Scientist: How does an antibody grip a largely helical surface where hydrophobic side chains lie among charged and polar ones? The target is a DUF4219 domain-containing protein from Austropuccinia psidii MF-1, and the binder is an Fv.

Target: MLEKSTETKELNIPTLDGSNYSQWHIRMKIHLQSKDLLDVCEKPLSEDANTTAASKWKKASHEAINIIISRISDRVFLEVVNPTTTEKADLLWSKIKNQYASV

Starting design: VH: QVQLVQSGAEVKKPGASVKLSCKASGFPRKNYFISWVRQAPGQGLEWMGEIFLLFKETNYAQKFQGRVTITADTSTSTAYMELSSLRSEDTAVYYCARAPFMIFGGPSFLRSGGFDSWGQGTLVTVSS VL: DIQMTQSPSSLSASVGDKVTITCHASQGIDDALAWYQQKPGKAPKPLIYAADTLESGVPSRFSGGGSGADYTLTISSLQPEDFATYYCQQYYSTPYTFGQGTKVEIK

In silico complex, binder last:
């Protein structure tokens, strides 16, 4: 799905490889924002969320995770993808930041 | 120009085993699944099992548990499927198929997308 | 196991006709549904994934729809090259399962 997009000019997001976090991050952030998915990456689900809000958050979170994973290398995948980060986009987003933001 | 290329046709006797190969090329990363799907003559498609190429983690359909073994060589992007104790009803075309890692629903951490590439198929004939 | 039931089993149509094939899952599958086209002697060809998203290179006359447990494949203007058998497939949970197929014959 995300890999299969041939639209590369506006969405030329490099594959994250541990040496290019800044380039990857800014473009991924713009892309996620354009799809209204950045908030689920930056904020956890509120503990006060009702059932409807929780369901919407989970669907958006999964969509964001798929987008993020489509632009990471195998080495980064091995480092950041696990049962927790595949359920909550904010955890995946923060794990990537923590691992790669200070090169 | 992604592609999956399978090994050639096999003729086997009942009770034998067969090992088929599927080489993937043109995929940029290895965080994906290779599944094996078979089709008996005049029949529909039947999923047998999968391997996640990067971790080599496998799942098998219960029907084939104990008879099927799926392995892979991650460095060459090649998956293998071995089916043992062959019977005449195992006569089929065996396909390998690639699916990306995708999160949609379901309980498993390693979740598959749909099959976006298929091999050409390998005919296995089991006859006495 | 999630059972997939396609309807109809076969149909005949003329070039230019609109064709609709349905696929029913025995439980909700959260849009984890793909469609494939298969011609005799050939491997299945991916058409649609995620219920409604066209695979690369698939003509725009193909479209997918539905949600929950009920899905459709539509060919808006049937072409001679579209005669084939069509399969739906769920990938919500293992074992992944296919519908029994729908044979489309061109008159």

Colleague: It has to cover the greasy parts without leaving buried polar groups unpaired. Every structure and binding effect here is computed, not measured. Numbering is sequential along each chain, and residues without a VH or VL label are the target's.

Scientist: What does VH M102→N, in CDR-H3, do to binding?

Colleague: It is predicted to erode binding severely. The methionine lies against M1, whereas the variant has no reliable pose. Losing a flexible, nonpolar side chain may be the cause.

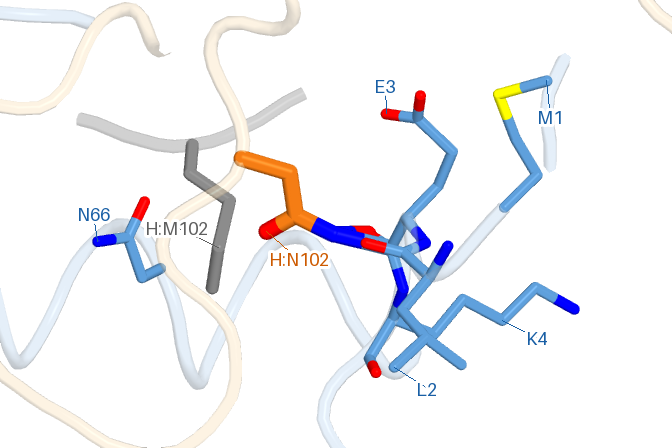
VH M102→N near M1, K4 and N66, with the old side chain gray, the new one orange and target residues blue. Dashes in these pictures mark polar contacts in a single prediction; the text goes by what most predictions agree on, which may be fewer bonds.

Scientist: Would you expect VH L54→N, in CDR-H2, to help?

Colleague: No, it should greatly hinder engagement. The leucine rests on D74, F77 and L78, and with asparagine the complex cannot be placed confidently. An amide is probably a poor partner for that mostly oily patch.

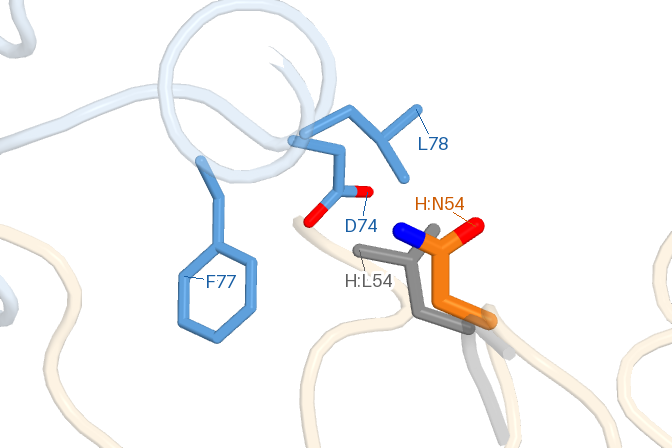
VH L54→N beside D74, F77 and L78, with the variant overlaid on the earlier pose.

Scientist: How does VH N31→I, in CDR-H1, rank against the starting design?

Colleague: Above it in predicted binding, so it becomes the reference. The backbone hydrogen bond from this position to D74 goes, but contact with F77 stays, and isoleucine plausibly suits that ring better.

VH R29 also rearranges. It loses a salt bridge to E3 and an unfavorable approach to the positive R71, trades its hydrogen bond to the S70 backbone for one to I69, and packs against S70. Either effect could contribute.

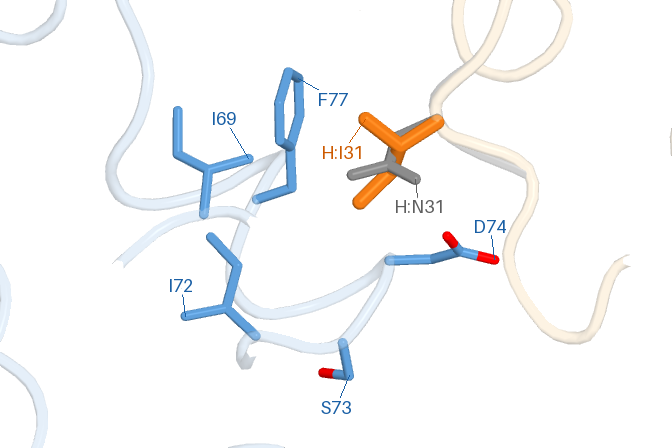
VH N31→I with I69, I72, S73, D74 and F77.

Scientist: How would VH L54→M change engagement?

Colleague: It weakens modelled engagement. Methionine reaches the same D74, F77 and L78, so the contacts don't explain the loss. A branched, less flexible side chain may fit better.

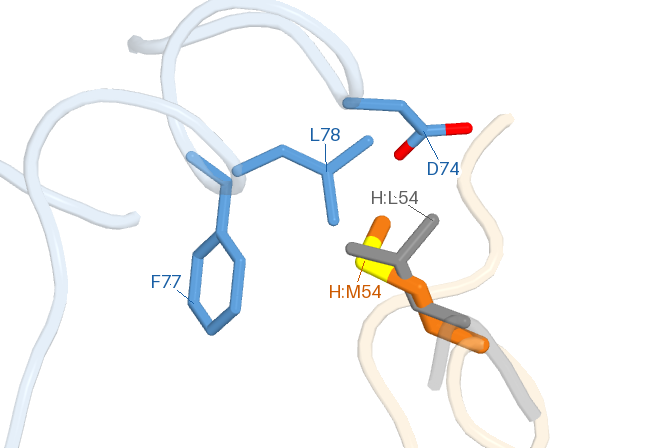
VH L54→M beside D74, F77 and L78.

Scientist: What is the effect of VH I31→L?

Colleague: Predicted binding falls sharply. Isoleucine sits against F77, while its isomer yields no dependable pose. The two are similarly greasy, which suggests that shape matters here.

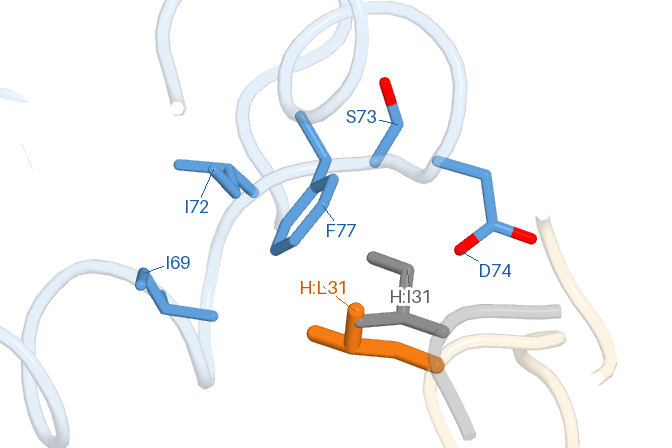
VH I31→L with I69, I72, S73, D74 and F77.

Scientist: Should VH M102→T help?

Colleague: No, it is expected to hinder engagement. In the current reference the methionine only grazes N66, as does threonine. VH R29 gains a hydrogen bond to the S70 backbone and VH I103 gains contact with I65, so the contacts leave the decline unexplained. Both shorter, polar replacements fare worse, perhaps because methionine supports the loop's shape.

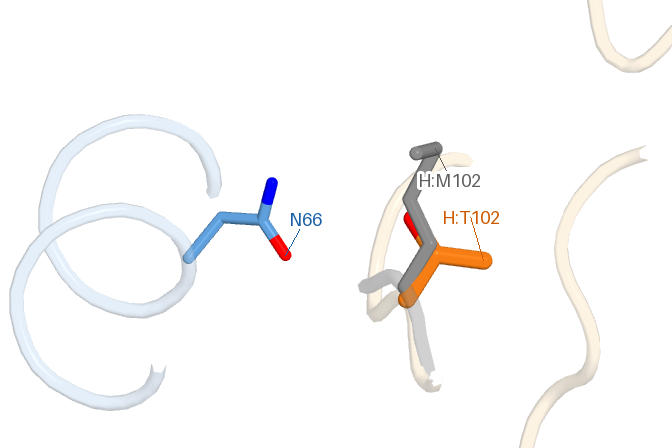
VH M102→T beside N66.

Scientist: Where does VH K30→R, in CDR-H1, rank?

Colleague: About level with the reference in the predictions, so lysine stays. Arginine loses the packing against D74 and the pose shifts, but the backbone hydrogen bond to D74 survives. That bond needs no particular side chain, which may explain the tolerance.

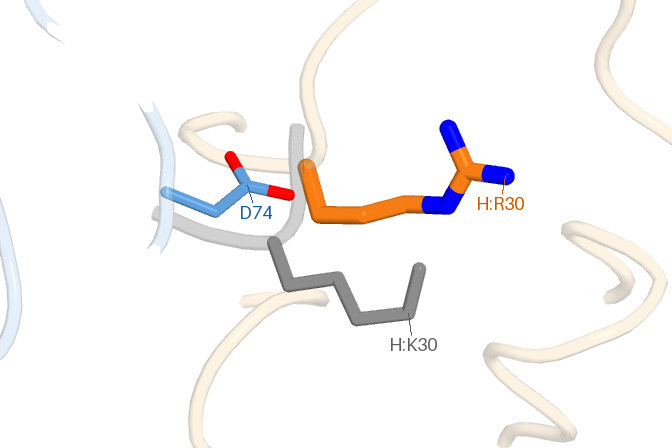
VH K30→R beside D74.

Scientist: How would VH F109→L, in CDR-H3, alter engagement?

Colleague: It should weaken it. The phenylalanine spans V81, N82, P83 and T86, while leucine holds no lasting contact with the target. VH R29 gains a hydrogen bond to the S70 backbone, but that apparently cannot make up for the broad ring.

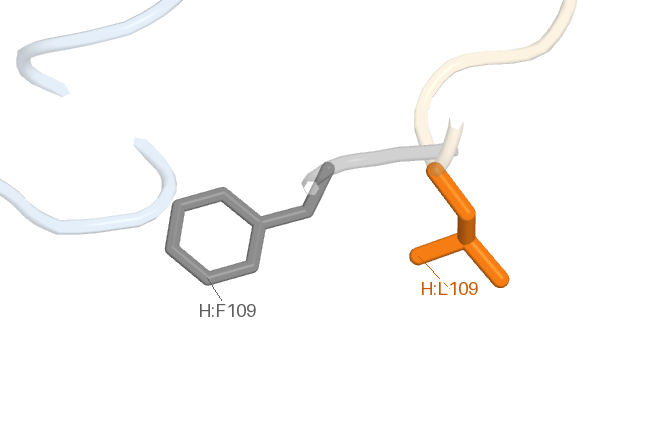
VH F109→L, with the old binder overlaid on the new pose and no target residue close enough to draw.

Scientist: What does VH F55→Y, in CDR-H2, do?

Colleague: It boosts predicted binding and joins VH N31→I in the reference. Both rings lie against F77 and L78, and no new hydrogen bond appears, so the contacts don't account for the gain. The hydroxyl might suit a partly exposed edge of the patch.

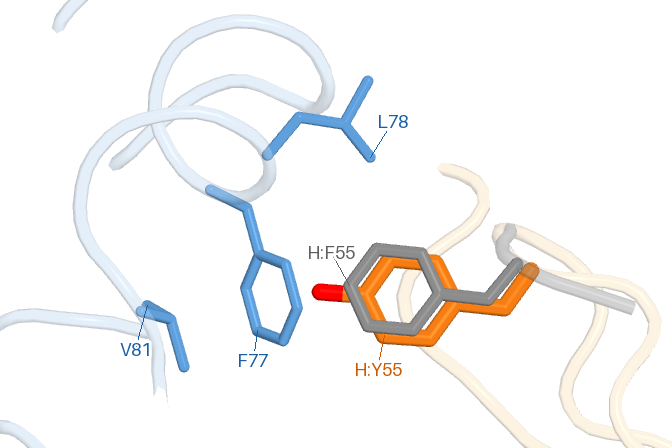
VH F55→Y near F77, L78 and V81.

Scientist: Would you expect VH I31→V to help?

Colleague: No, it should hinder engagement. Valine keeps the branch next to the backbone and still touches F77, but it is a carbon smaller and may fill the space less well.

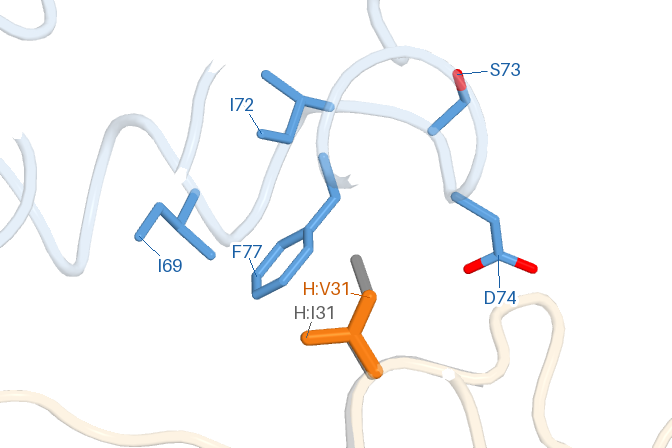
VH I31→V with I69, I72, S73, D74 and F77.

Scientist: How should VL T53→I, in CDR-L2, be ranked?

Colleague: Roughly level with the reference in modelled binding, and it is not kept. Neither side chain touches the target consistently, so the added nonpolar surface seems to have nothing to cover.

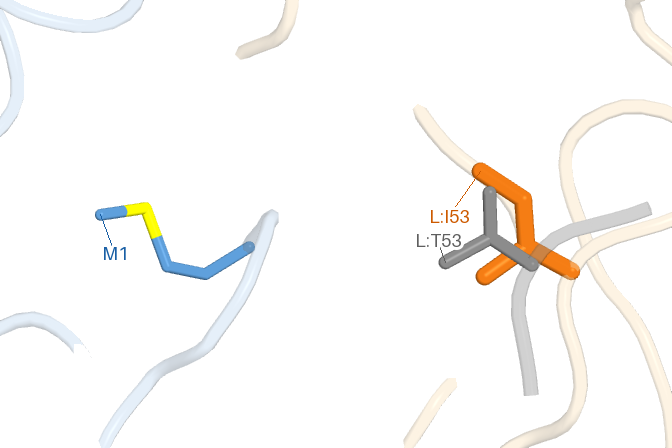
VL T53→I near M1.

Scientist: How would VH R111→P, in CDR-H3, change engagement?

Colleague: It leaves predicted engagement about unchanged, so arginine stays. The salt bridge to E87 disappears, proline finds no stable partner, and VH F109 loses touch with T86. The ion pair may be worth little, as is common when water competes for the charges.

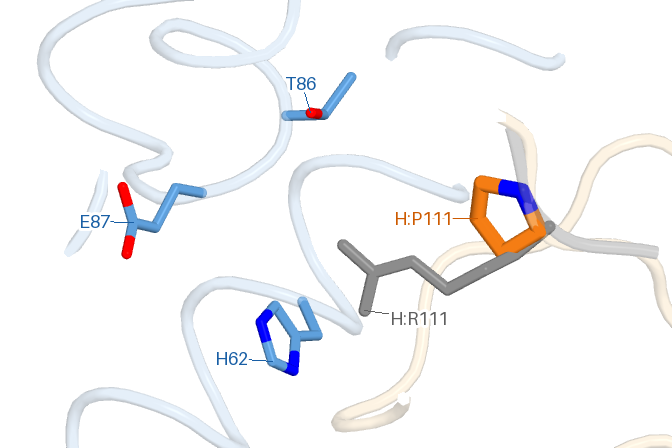
VH R111→P near H62, T86 and E87.

Scientist: What does VH R29→I, in CDR-H1, do to binding?

Colleague: It erodes it heavily in the predictions. Arginine hydrogen-bonds to the backbone of I69 and I72 and leans on S70, whereas the variant has no trustworthy pose. Isoleucine's side chain cannot donate hydrogen bonds, so an anchor is probably lost.

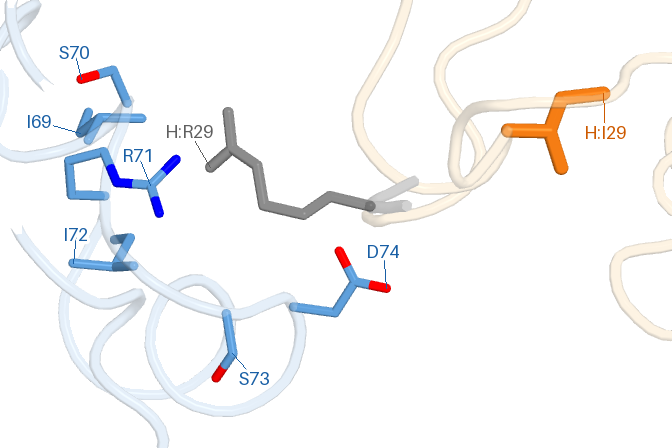
VH R29→I beside the stretch from I69 to D74, with the variant overlaid on the earlier pose.

Scientist: Would VH I31→L help now that VH Y55 is present?

Colleague: No, it should again hinder engagement badly. This time leucine can be placed, and it touches F77 as isoleucine does. However, VH R29 loses its packing on S70 while gaining a salt bridge to D74, and VH K30 stops packing against D74. Moving the branch point may unsettle the neighboring residues.

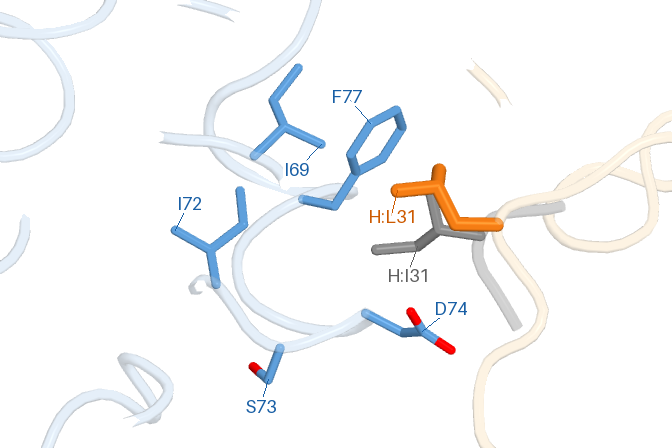
VH I31→L with I69, I72, S73, D74 and F77.

Scientist: Where does VH L54→I rank?

Colleague: About level with the reference in computed binding, so leucine stays. Isoleucine covers the same D74, F77 and L78. Given the losses with asparagine and methionine, this position seems to prefer a branched hydrocarbon, with either isomer serving.

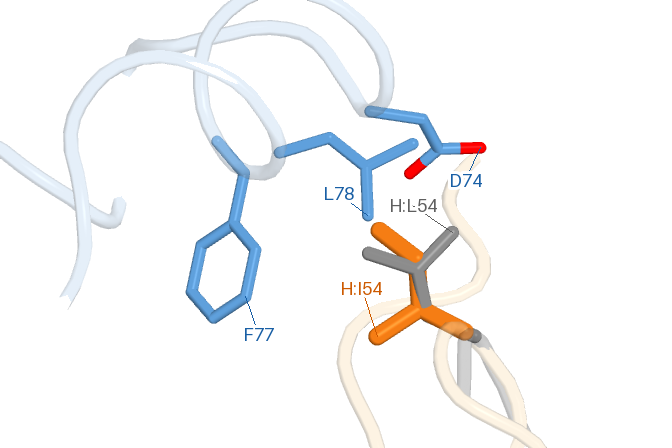
VH L54→I beside D74, F77 and L78.

Scientist: Which design comes out best overall?

Colleague: The one carrying VH N31→I/F55→Y. Its predicted binding is far better than the starting design's, and its interface is modelled with confidence.

Final design: VH: QVQLVQSGAEVKKPGASVKLSCKASGFPRKIYFISWVRQAPGQGLEWMGEIFLLYKETNYAQKFQGRVTITADTSTSTAYMELSSLRSEDTAVYYCARAPFMIFGGPSFLRSGGFDSWGQGTLVTVSS VL: DIQMTQSPSSLSASVGDKVTITCHASQGIDDALAWYQQKPGKAPKPLIYAADTLESGVPSRFSGGGSGADYTLTISSLQPEDFATYYCQQYYSTPYTFGQGTKVEIK

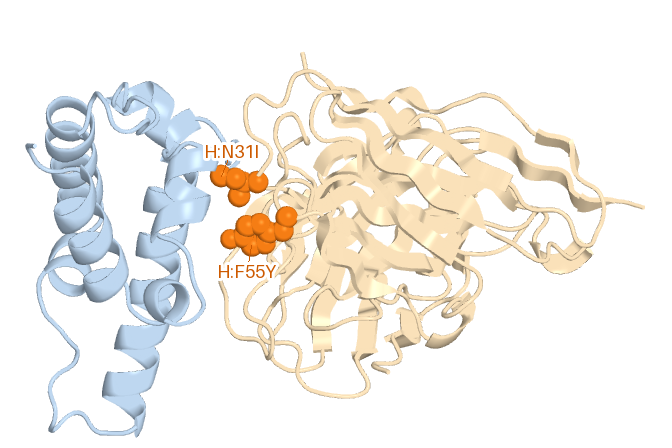
The final complex, with the target pale blue, the binder pale orange and the side chains changed by VH N31→I/F55→Y as orange spheres.

Scientist: So what does this target want from a binder?

Colleague: The predictions favor a close-fitting hydrophobic cover over F77 and L78: isoleucine at VH 31, leucine or isoleucine at VH 54, and tyrosine at VH 55. VH F52 and VH F101 also touch F77, and VH I103 contacts H62, N66 and T86, though no trial tests those positions.

Around that core, they favor arginine at VH 29 to bond with the backbone of I69 and I72, an aromatic ring at VH 109 over V81, N82, P83 and T86, and methionine at VH 102. VH 30, VH 111 and VL 53 each tolerate the substitution tried.

They disfavor asparagine or methionine at VH 54, short polar residues at VH 102, isoleucine at VH 29 and leucine at VH 109. At VH 31, even leucine and valine are to be avoided, so hydrophobicity appears to pay only when the shape fits.